# A nanobody against a YopX domain protein

The target was a YopX domain-containing protein from Bacteroidales, and the sequence used may represent just one domain of it.

Target sequence: MKIESIKFKAKRLDGKGWAIGDLLHSYENGAIIVPIEGGGAFSVDPSTVCQFTGLKDCKGNELYEHDVIKNYPFIPSEIVWSEELSGYYLTYANGKIYEKPLGHYLSLGKFIAVGNKFDKEK

The binder was a nanobody (VHH), numbered here sequentially along its chain rather than by an antibody scheme.

Starting design: QVQLQESGGGLVQAGGSLRLSCVASGRLSEAAAMVWFRQAPGKERKFVAAIRLSRIYYAESVKGRFTISRDNAKNTVHLQMNSLKPEDTAVYYCHSHDYILKEYYWGKGTQVTVSS

Predicted complex (target, then binder):
Amino acid sequence: MKIESIKFKAKRLDGKGWAIGDLLHSYENGAIIVPIEGGGAFSVDPSTVCQFTGLKDCKGNELYEHDVIKNYPFIPSEIVWSEELSGYYLTYANGKIYEKPLGHYLSLGKFIAVGNKFDKEK
Amino acid sequence: QVQLQESGGGLVQAGGSLRLSCVASGRLSEAAAMVWFRQAPGKERKFVAAIRLSRIYYAESVKGRFTISRDNAKNTVHLQMNSLKPEDTAVYYCHSHDYILKEYYWGKGTQVTVSS
């Protein structure tokens, strides 16, 4: 992934959903995301920071770390980063990662983003 | 291991200008965001300006007055501060944020005082 394509999303602390853009600061008690097109600097929950994978689902939606994607009729799968394999992978229900990288499965199936791990953050 | 050192602070009359510099004493990734924060006495540290790659961001309170730039030397970032106001009085901190390398550094700060 090109370094210019690096971007992040996280839950806004004001409760108005996700901020997407450059991560300018991330610390245990705060983080700041600024949209690339401008419009302000947003305080976000640092525990919900998700990096853009560089990949899109079959509808063109950008896929982020911890996004949940579905290839009907199979159950949804969460996207995770594997430190061991240095890449993004899908997970099984038991938490184990799929054999091949995320991009392999996106090329074979019609996956659609249906949510993110942090959507119901209280 | 990187250390950030700010310089260029001082006392200036309202309407004046100052140029802050931040020098890194080690290797920073070109993908690192270089960020200026400021902290007035008794207040929280607040975002001022940032540069990452070719992208530049400003807080609303400084747009049109402050300009952030990165020198050809890659290890130095500047903040040109024009049309200074007393409310710009603060300690200005340089921050390096590289989420890819997981490297985050703070400088010790430089005092800017704007008298009326």

The site on the target centered on the strands carrying Asp22 to Ser26 and Ile32 to Pro35. Helical Ile3 and Glu4 bordered it, as did loop residues including Ile6, Phe8, Tyr27, Ile36, Gly40 and Ala41. All structures and effects on binding described here were computed, and none was measured.

## The flanks of the central strand

The first variant paired R55G in CDR2 with H95V in CDR3 and was predicted to be strongly deleterious. Binder Arg55 had formed a salt bridge with target Asp22 and leaned on Ile36, while binder His95 had hydrogen-bonded to target His25. Neither glycine nor valine can supply those polar interactions, and the variant could not be docked reliably. Either loss might have been responsible.

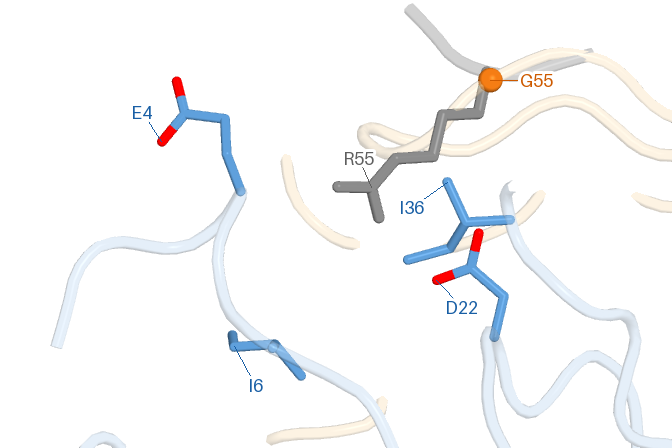
R55G near target Glu4, Ile6, Asp22 and Ile36, with the variant laid onto the earlier pose (old side chain gray, new one orange, target residues blue). These views use one predicted model apiece and draw its polar contacts as dashes; only those that persist from model to model count as bonds in the text.

Y99F in CDR3 was also computed to be highly unfavorable. The binder's tyrosine had rested against target Phe8 and Leu23, and with phenylalanine no dependable pose emerged. Only the hydroxyl was removed, which suggests that it mattered, although the starting ring contacts did not explain why.

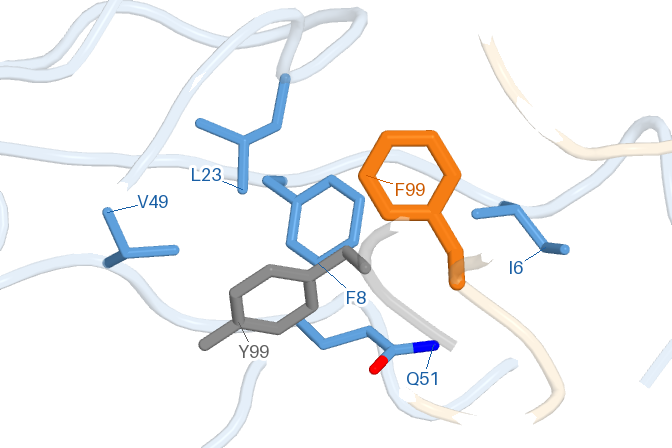
Y99F with target Ile6, Phe8 and Leu23.

Combining A33L in CDR1 with Y57R in CDR2 was predicted to be beneficial. Binder Ala33 had only grazed target Leu24, whereas leucine reached both Leu24 and Asp22. Binder Tyr57 had hydrogen-bonded to target Asp22 and lain against Leu24 and Val34. Arginine made a salt bridge to Asp22, stayed on Val34 and added a hydrogen bond to the Pro35 backbone.

Around them, binder Phe37 moved from target His25 to Leu24, Phe47 moved from Leu24 to Val34, and Arg45 met target Tyr27. Fuller hydrophobic packing and a new charge pair were both plausible causes, and this variant could not separate them. It became the working design.

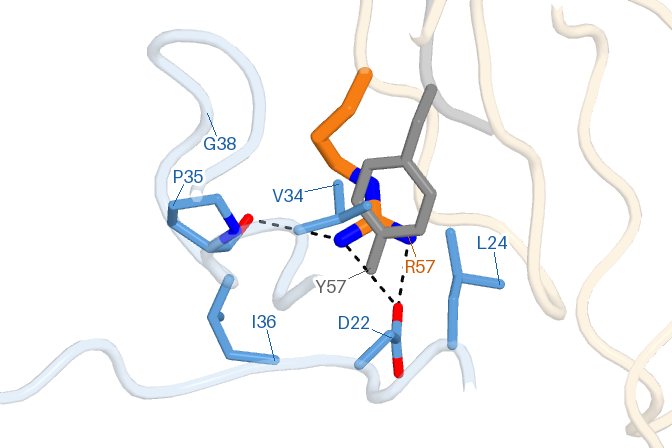
Y57R with target Asp22, Leu24, Val34 and Pro35.

Enlarging the new leucine with L33Y was predicted to be very harmful. Leu33 had fitted against target Asp22 and Leu24, but the tyrosine variant had no credible placement. A rigid phenol ring was probably too bulky for that space.

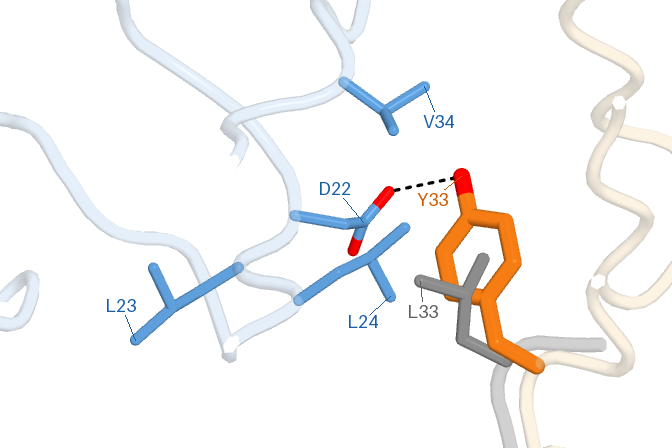
L33Y with target Asp22, Leu23, Leu24 and Val34.

## CDR2 and the surface around Asp22

R52K together with R57F was computed to be severely unfavorable. Binder Arg52 had donated a hydrogen bond to the backbone of target Ile3, and Arg57 had linked Asp22, Val34 and Pro35. Lysine keeps a charge but has less reach, and phenylalanine offers neither charge nor a side-chain donor. The complex became too uncertain to interpret, and the blame could not be divided.

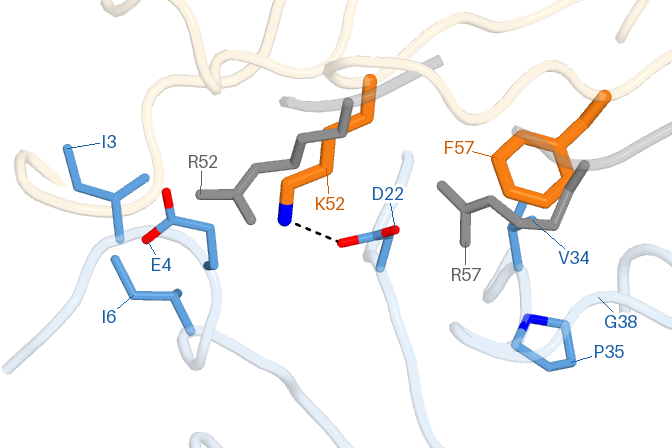
R57F and R52K with target Ile3, Asp22, Val34 and Pro35.

On its own, R57M was predicted to be strongly deleterious. Methionine could in principle mimic the arginine stalk lying on target Val34, but not the salt bridge to Asp22 or the bond to the Pro35 backbone. No trustworthy pose was found, so a long, flexible side chain was apparently not enough.

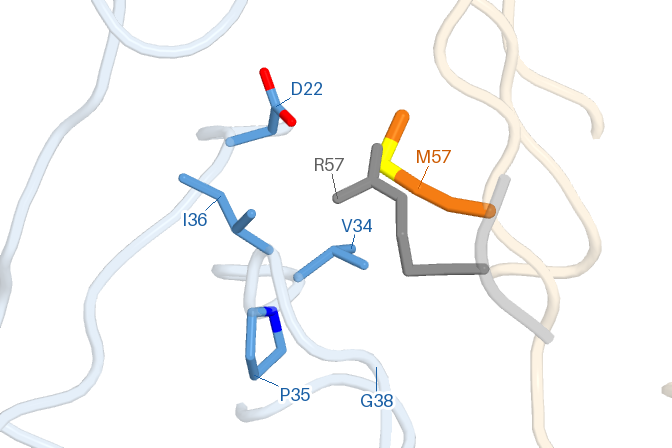
R57M with target Asp22, Val34 and Pro35.

The conservative change R57K was likewise computed to be highly unfavorable. This variant did retain a pose, in which lysine touched target Val34 and Ile36 and hydrogen-bonded to the backbones of Pro35, Ile36 and Gly38. The salt bridge to Asp22 was gone, however, and binder Phe47 left target Gly40. Arginine's broad guanidinium seemed able to serve the carboxylate and the loop at once, whereas lysine's amine settled on the loop alone.

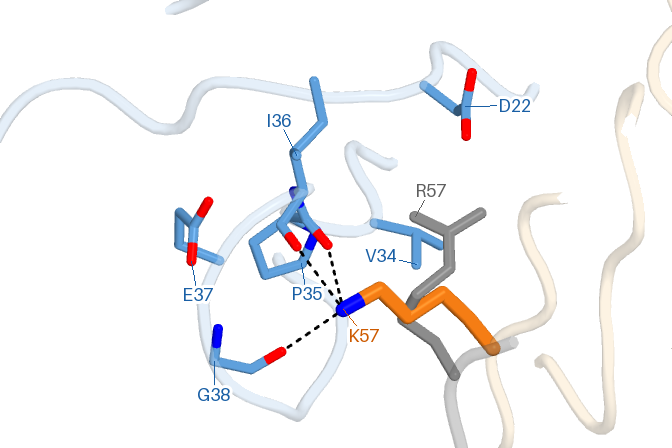
R57K with target Asp22, Val34, Pro35, Ile36 and Gly38.

## The helical edge and the surrounding loops

A variant carrying R55I in CDR2 and I100F in CDR3 was predicted to be very harmful. In the working design, binder Arg55 lay against target Ile36 and binder Ile100 against target Ile3. Both replacements were hydrophobic, yet no reliable complex formed. Losing a positive charge near target Asp22 or crowding the helical edge with a ring might each have accounted for it.

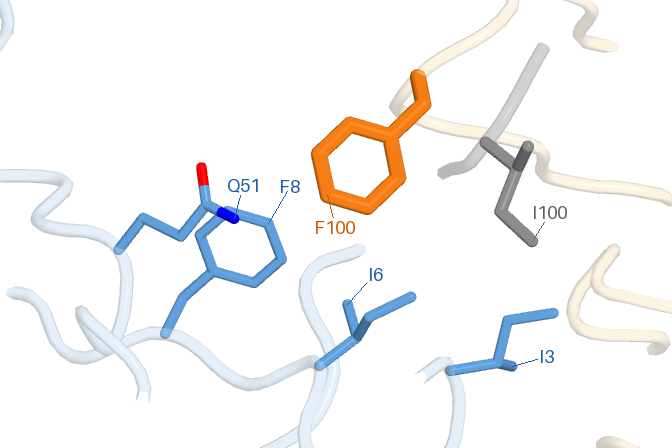
I100F with target Ile3, Ile6 and Phe8.

L28I in CDR1 was predicted to be helpful, and it was carried forward. Neither residue made a persistent contact with the target. Elsewhere, binder Arg55 gained a hydrogen bond to the target Glu4 backbone and Ile100 met target Ile6, while Arg45 left Tyr27 and Tyr99 lost a bond to the Leu23 backbone. The β-branched side chain may have adjusted CDR1, but the contacts gave no direct explanation.

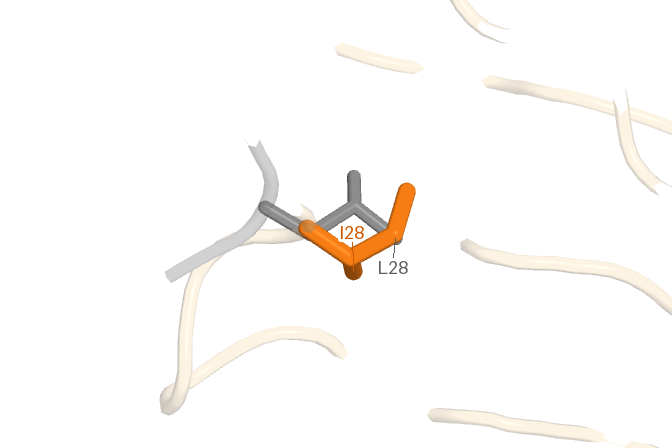
L28I, with no target residue close enough to be drawn.

The pairing of A59Y in CDR2 with H97K in CDR3 was computed to be strongly unfavorable. Binder Ala59 had brushed target Gly40, and tyrosine found no lasting partner. His97 had lain on target Leu24 and His25 and bonded to the His25 backbone. Lysine instead lay along Leu23 and Leu24, hydrogen-bonding to the Leu23 backbone and to His25.

Binder Tyr99 gained bonds to target Asp22 and Leu23, but Phe47 lost Gly40, Arg52 lost Asp22 and Arg55 lost Glu4. The new hydrogen bonds evidently did not compensate, though neither change could be singled out.

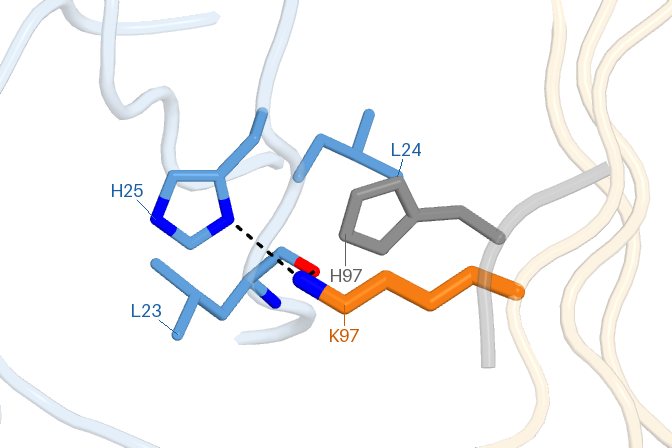
H97K with target Leu23, Leu24 and His25.

A31S in CDR1 was predicted to be neutral. Serine sat against target Ile3 just as alanine had, while binder Tyr104 picked up target His25 and binder Val35 lost Leu24. The position seemed to accept a small hydroxyl without profiting from it, and the working design kept alanine.

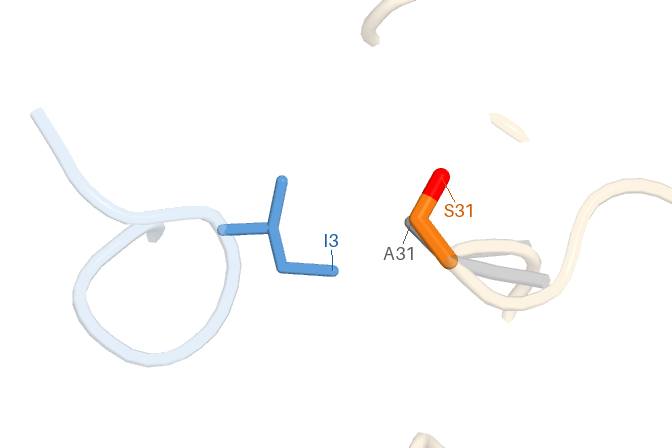
A31S with target Ile3.

## Side chains converging on Asp22

R52I was predicted to be severely deleterious. Binder Arg52 had spanned the gap between the target's Ile3 backbone and Asp22, and the isoleucine variant had no well-defined pose. A short, branched hydrocarbon cannot donate that backbone hydrogen bond, which probably helped secure CDR2 to the helix.

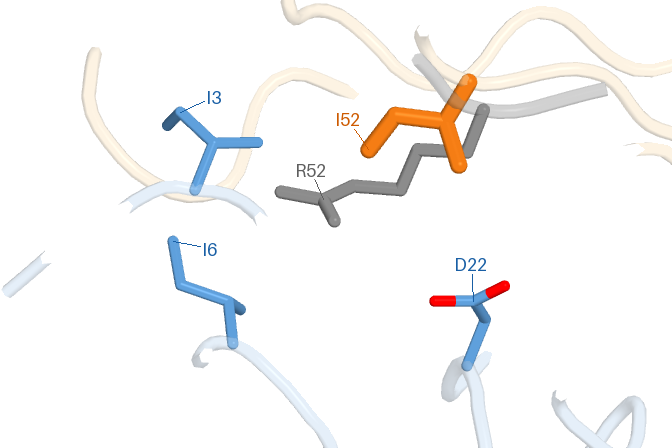
R52I with target Ile3, Ile6 and Asp22.

Introducing a charge with L33K was computed to be highly unfavorable. Although binder Leu33 touched the acidic target Asp22, it also covered Leu24, and with lysine the docking became unreliable. Taken with the tyrosine result, this suggested a compact, nonpolar space where an amine would be costly to bury.

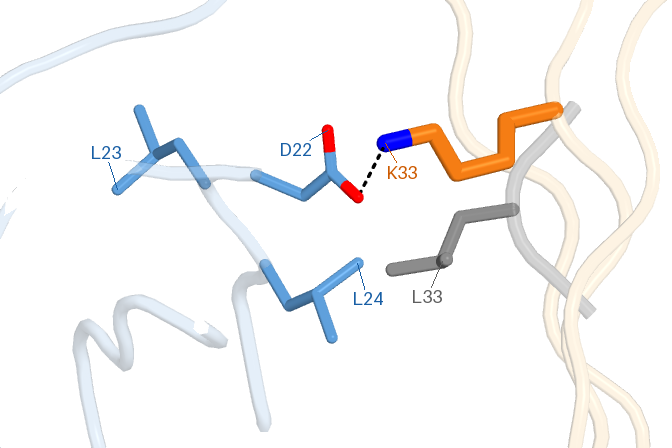
L33K with target Asp22, Leu23 and Leu24.

R55M with R57V was predicted to be very harmful. At this stage both binder arginines formed salt bridges with target Asp22. Arg55 also bonded to the Glu4 backbone, and Arg57 to the backbones of Val34 and Pro35. The nonpolar replacements could reproduce none of this, and no convincing complex remained, although their separate costs were unknown.

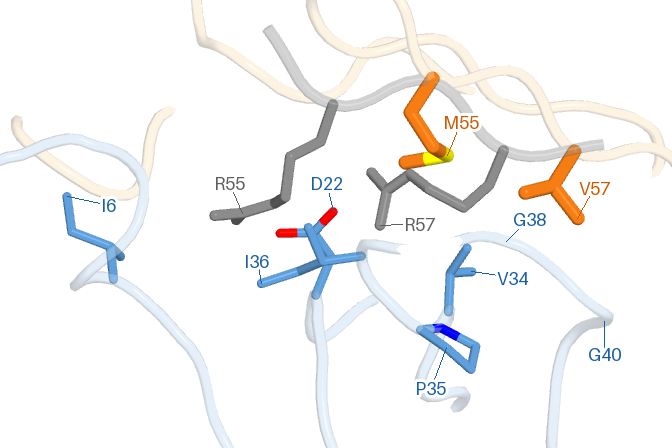
R57V and R55M with target Asp22, Val34, Pro35 and Ile36.

R57K, now in the Ile28 background, was again computed to be strongly unfavorable. Lysine once more abandoned target Asp22 for the backbones of Pro35, Ile36 and Gly38. Binder Tyr58 gained a main-chain bond to target Gly40 and Ile100 reached Phe8, while Arg55 lost Glu4. The repeat supported the idea that the placement of the charge mattered, and not merely its presence.

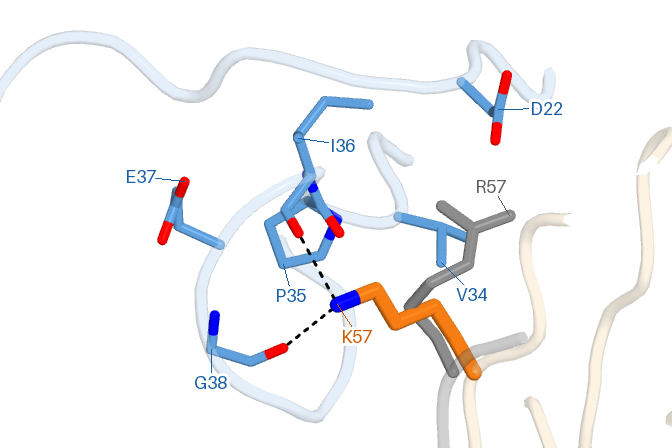
R57K with target Asp22, Pro35, Ile36 and Gly38.

## Across the strand face, from Tyr27 to Pro35

Y104D in CDR3 was predicted to be harmless but brought no gain, so it was not kept. The binder's tyrosine had only skimmed target Tyr27, and aspartate made no consistent contact. Binder Phe37 gained target Ile32 and Tyr99 regained its bond to Leu23, while His97 left His25 and Arg52 left Asp22. Tolerance of so different a residue suggested a peripheral position.

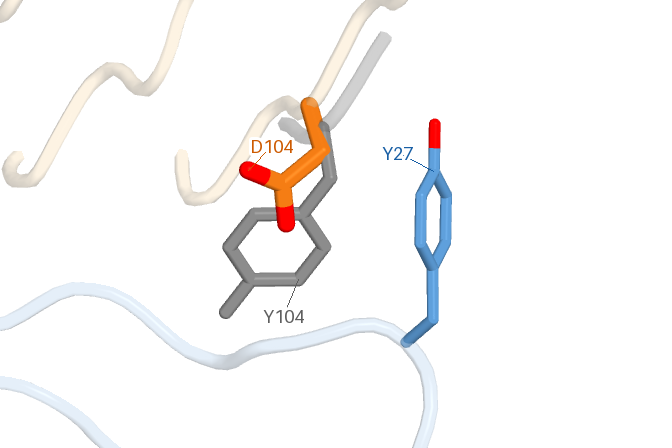
Y104D with target Tyr27.

Making A50I and R57L together in CDR2 was predicted to be highly deleterious. Binder Ala50 had been marginally in contact with target Val34, and isoleucine did little more than graze Val34 and Leu24. Leu57 rested on target Val34 and Gly40 without any of arginine's polar bonds.

The pose shifted, and binder Phe47 lost Val34 and Gly40, although Arg52 now formed a salt bridge with target Asp22 and Arg55 bonded to the Pro35 backbone. The result matched the earlier losses of Arg57, but Ile50 may have contributed.

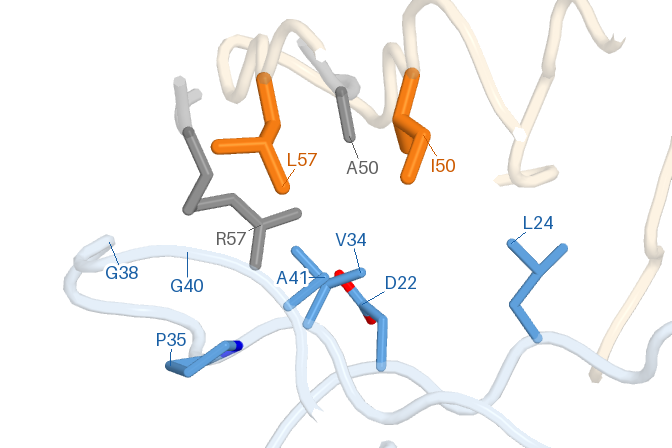
R57L and A50I with target Asp22, Leu24, Val34 and Gly40.

H97T in CDR3 was computed to be favorable and joined the working design. Threonine only lightly touched target Leu23 and Leu24, giving up histidine's packing on Leu24 and His25 and its bond to the His25 backbone. Meanwhile binder Tyr99 bonded to the target Leu23 backbone, Phe37 met Ile32 and Arg45 returned to Tyr27.

Binder Arg55 and Arg57 lost their bonds to the Glu4 and Val34 backbones, respectively, and Ile100 left Ile6. A smaller residue may have let CDR3 and the framework settle more comfortably, though this mixed exchange did not establish a cause.

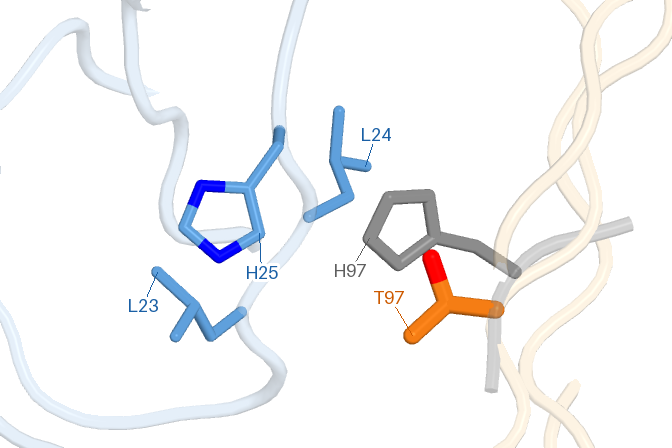
H97T with target Leu23, Leu24 and His25.

Restoring the original residue with R57Y was predicted to be very harmful. Tyrosine hydrogen-bonded to target Asp22 and lay against Val34 and Pro35, but lacked arginine's salt bridge and Pro35 backbone bond. Binder Arg52 paired with Asp22 and Arg55 bonded to the Glu4 and Ile6 backbones, yet Tyr99 lost Ile6 and its Leu23 bond, and His95 left Leu24. This isolated the value of Arg57 in this background, leaving the separate benefit of Leu33 over alanine untested.

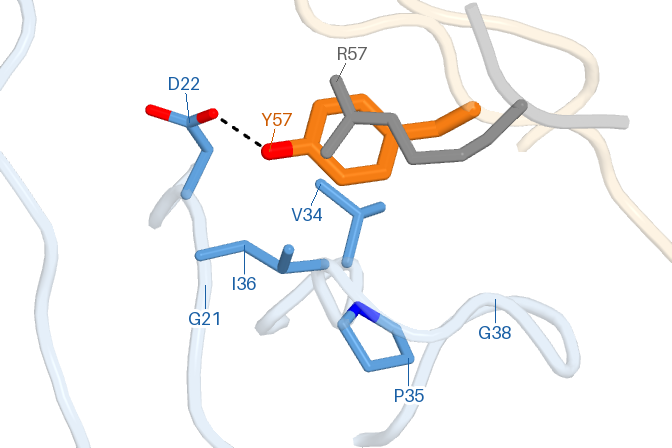
R57Y with target Asp22, Val34 and Pro35.

## The assembled interface

The best design carried L28I, A33L, Y57R and H97T. It had a confidently modelled interface and was predicted to bind far better than the starting design.

Final design: QVQLQESGGGLVQAGGSLRLSCVASGRISEAALMVWFRQAPGKERKFVAAIRLSRIRYAESVKGRFTISRDNAKNTVHLQMNSLKPEDTAVYYCHSTDYILKEYYWGKGTQVTVSS

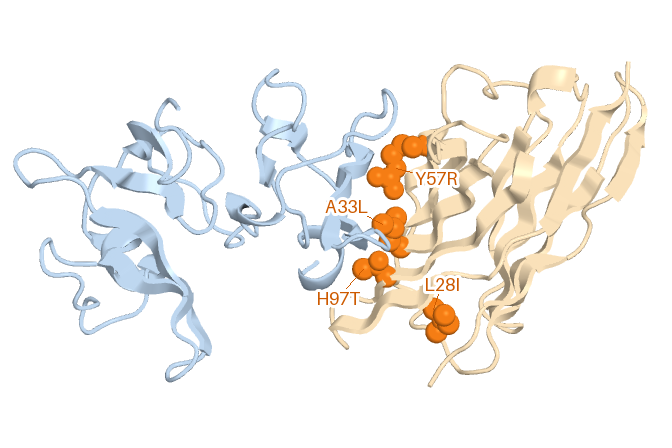
The final complex, with the target pale blue, the binder pale orange and the side chains that differ from the start as orange spheres.

The predictions favored a binder that surrounds target Asp22 with arginines while also engaging nearby backbone. Binder Arg57 had the best support, joining Asp22 to Pro35 across Val34, and lysine, methionine and tyrosine were each poor substitutes. Arg52 reached the target Ile3 backbone and could not be exchanged for isoleucine. Arg55 also paired with Asp22, but it was only ever replaced alongside another change.

Beside this polar cluster, the models favored a medium-sized aliphatic residue at binder position 33 over target Leu24, with framework Phe37 and Phe47 covering the patch from Leu24 and Ile32 to Val34 and Ala41. Position 99 needed tyrosine, hydroxyl included, against target Ile6, Phe8 and Leu23. Threonine at 97 and isoleucine at 28 were preferred, apparently for indirect reasons, while positions 31 and 104 tolerated the changes tried.

The predictions argued against bulk or charge at position 33, against replacing the CDR2 arginines with hydrophobic residues, and against trading the salt bridge from position 57 to target Asp22 for extra backbone hydrogen bonds.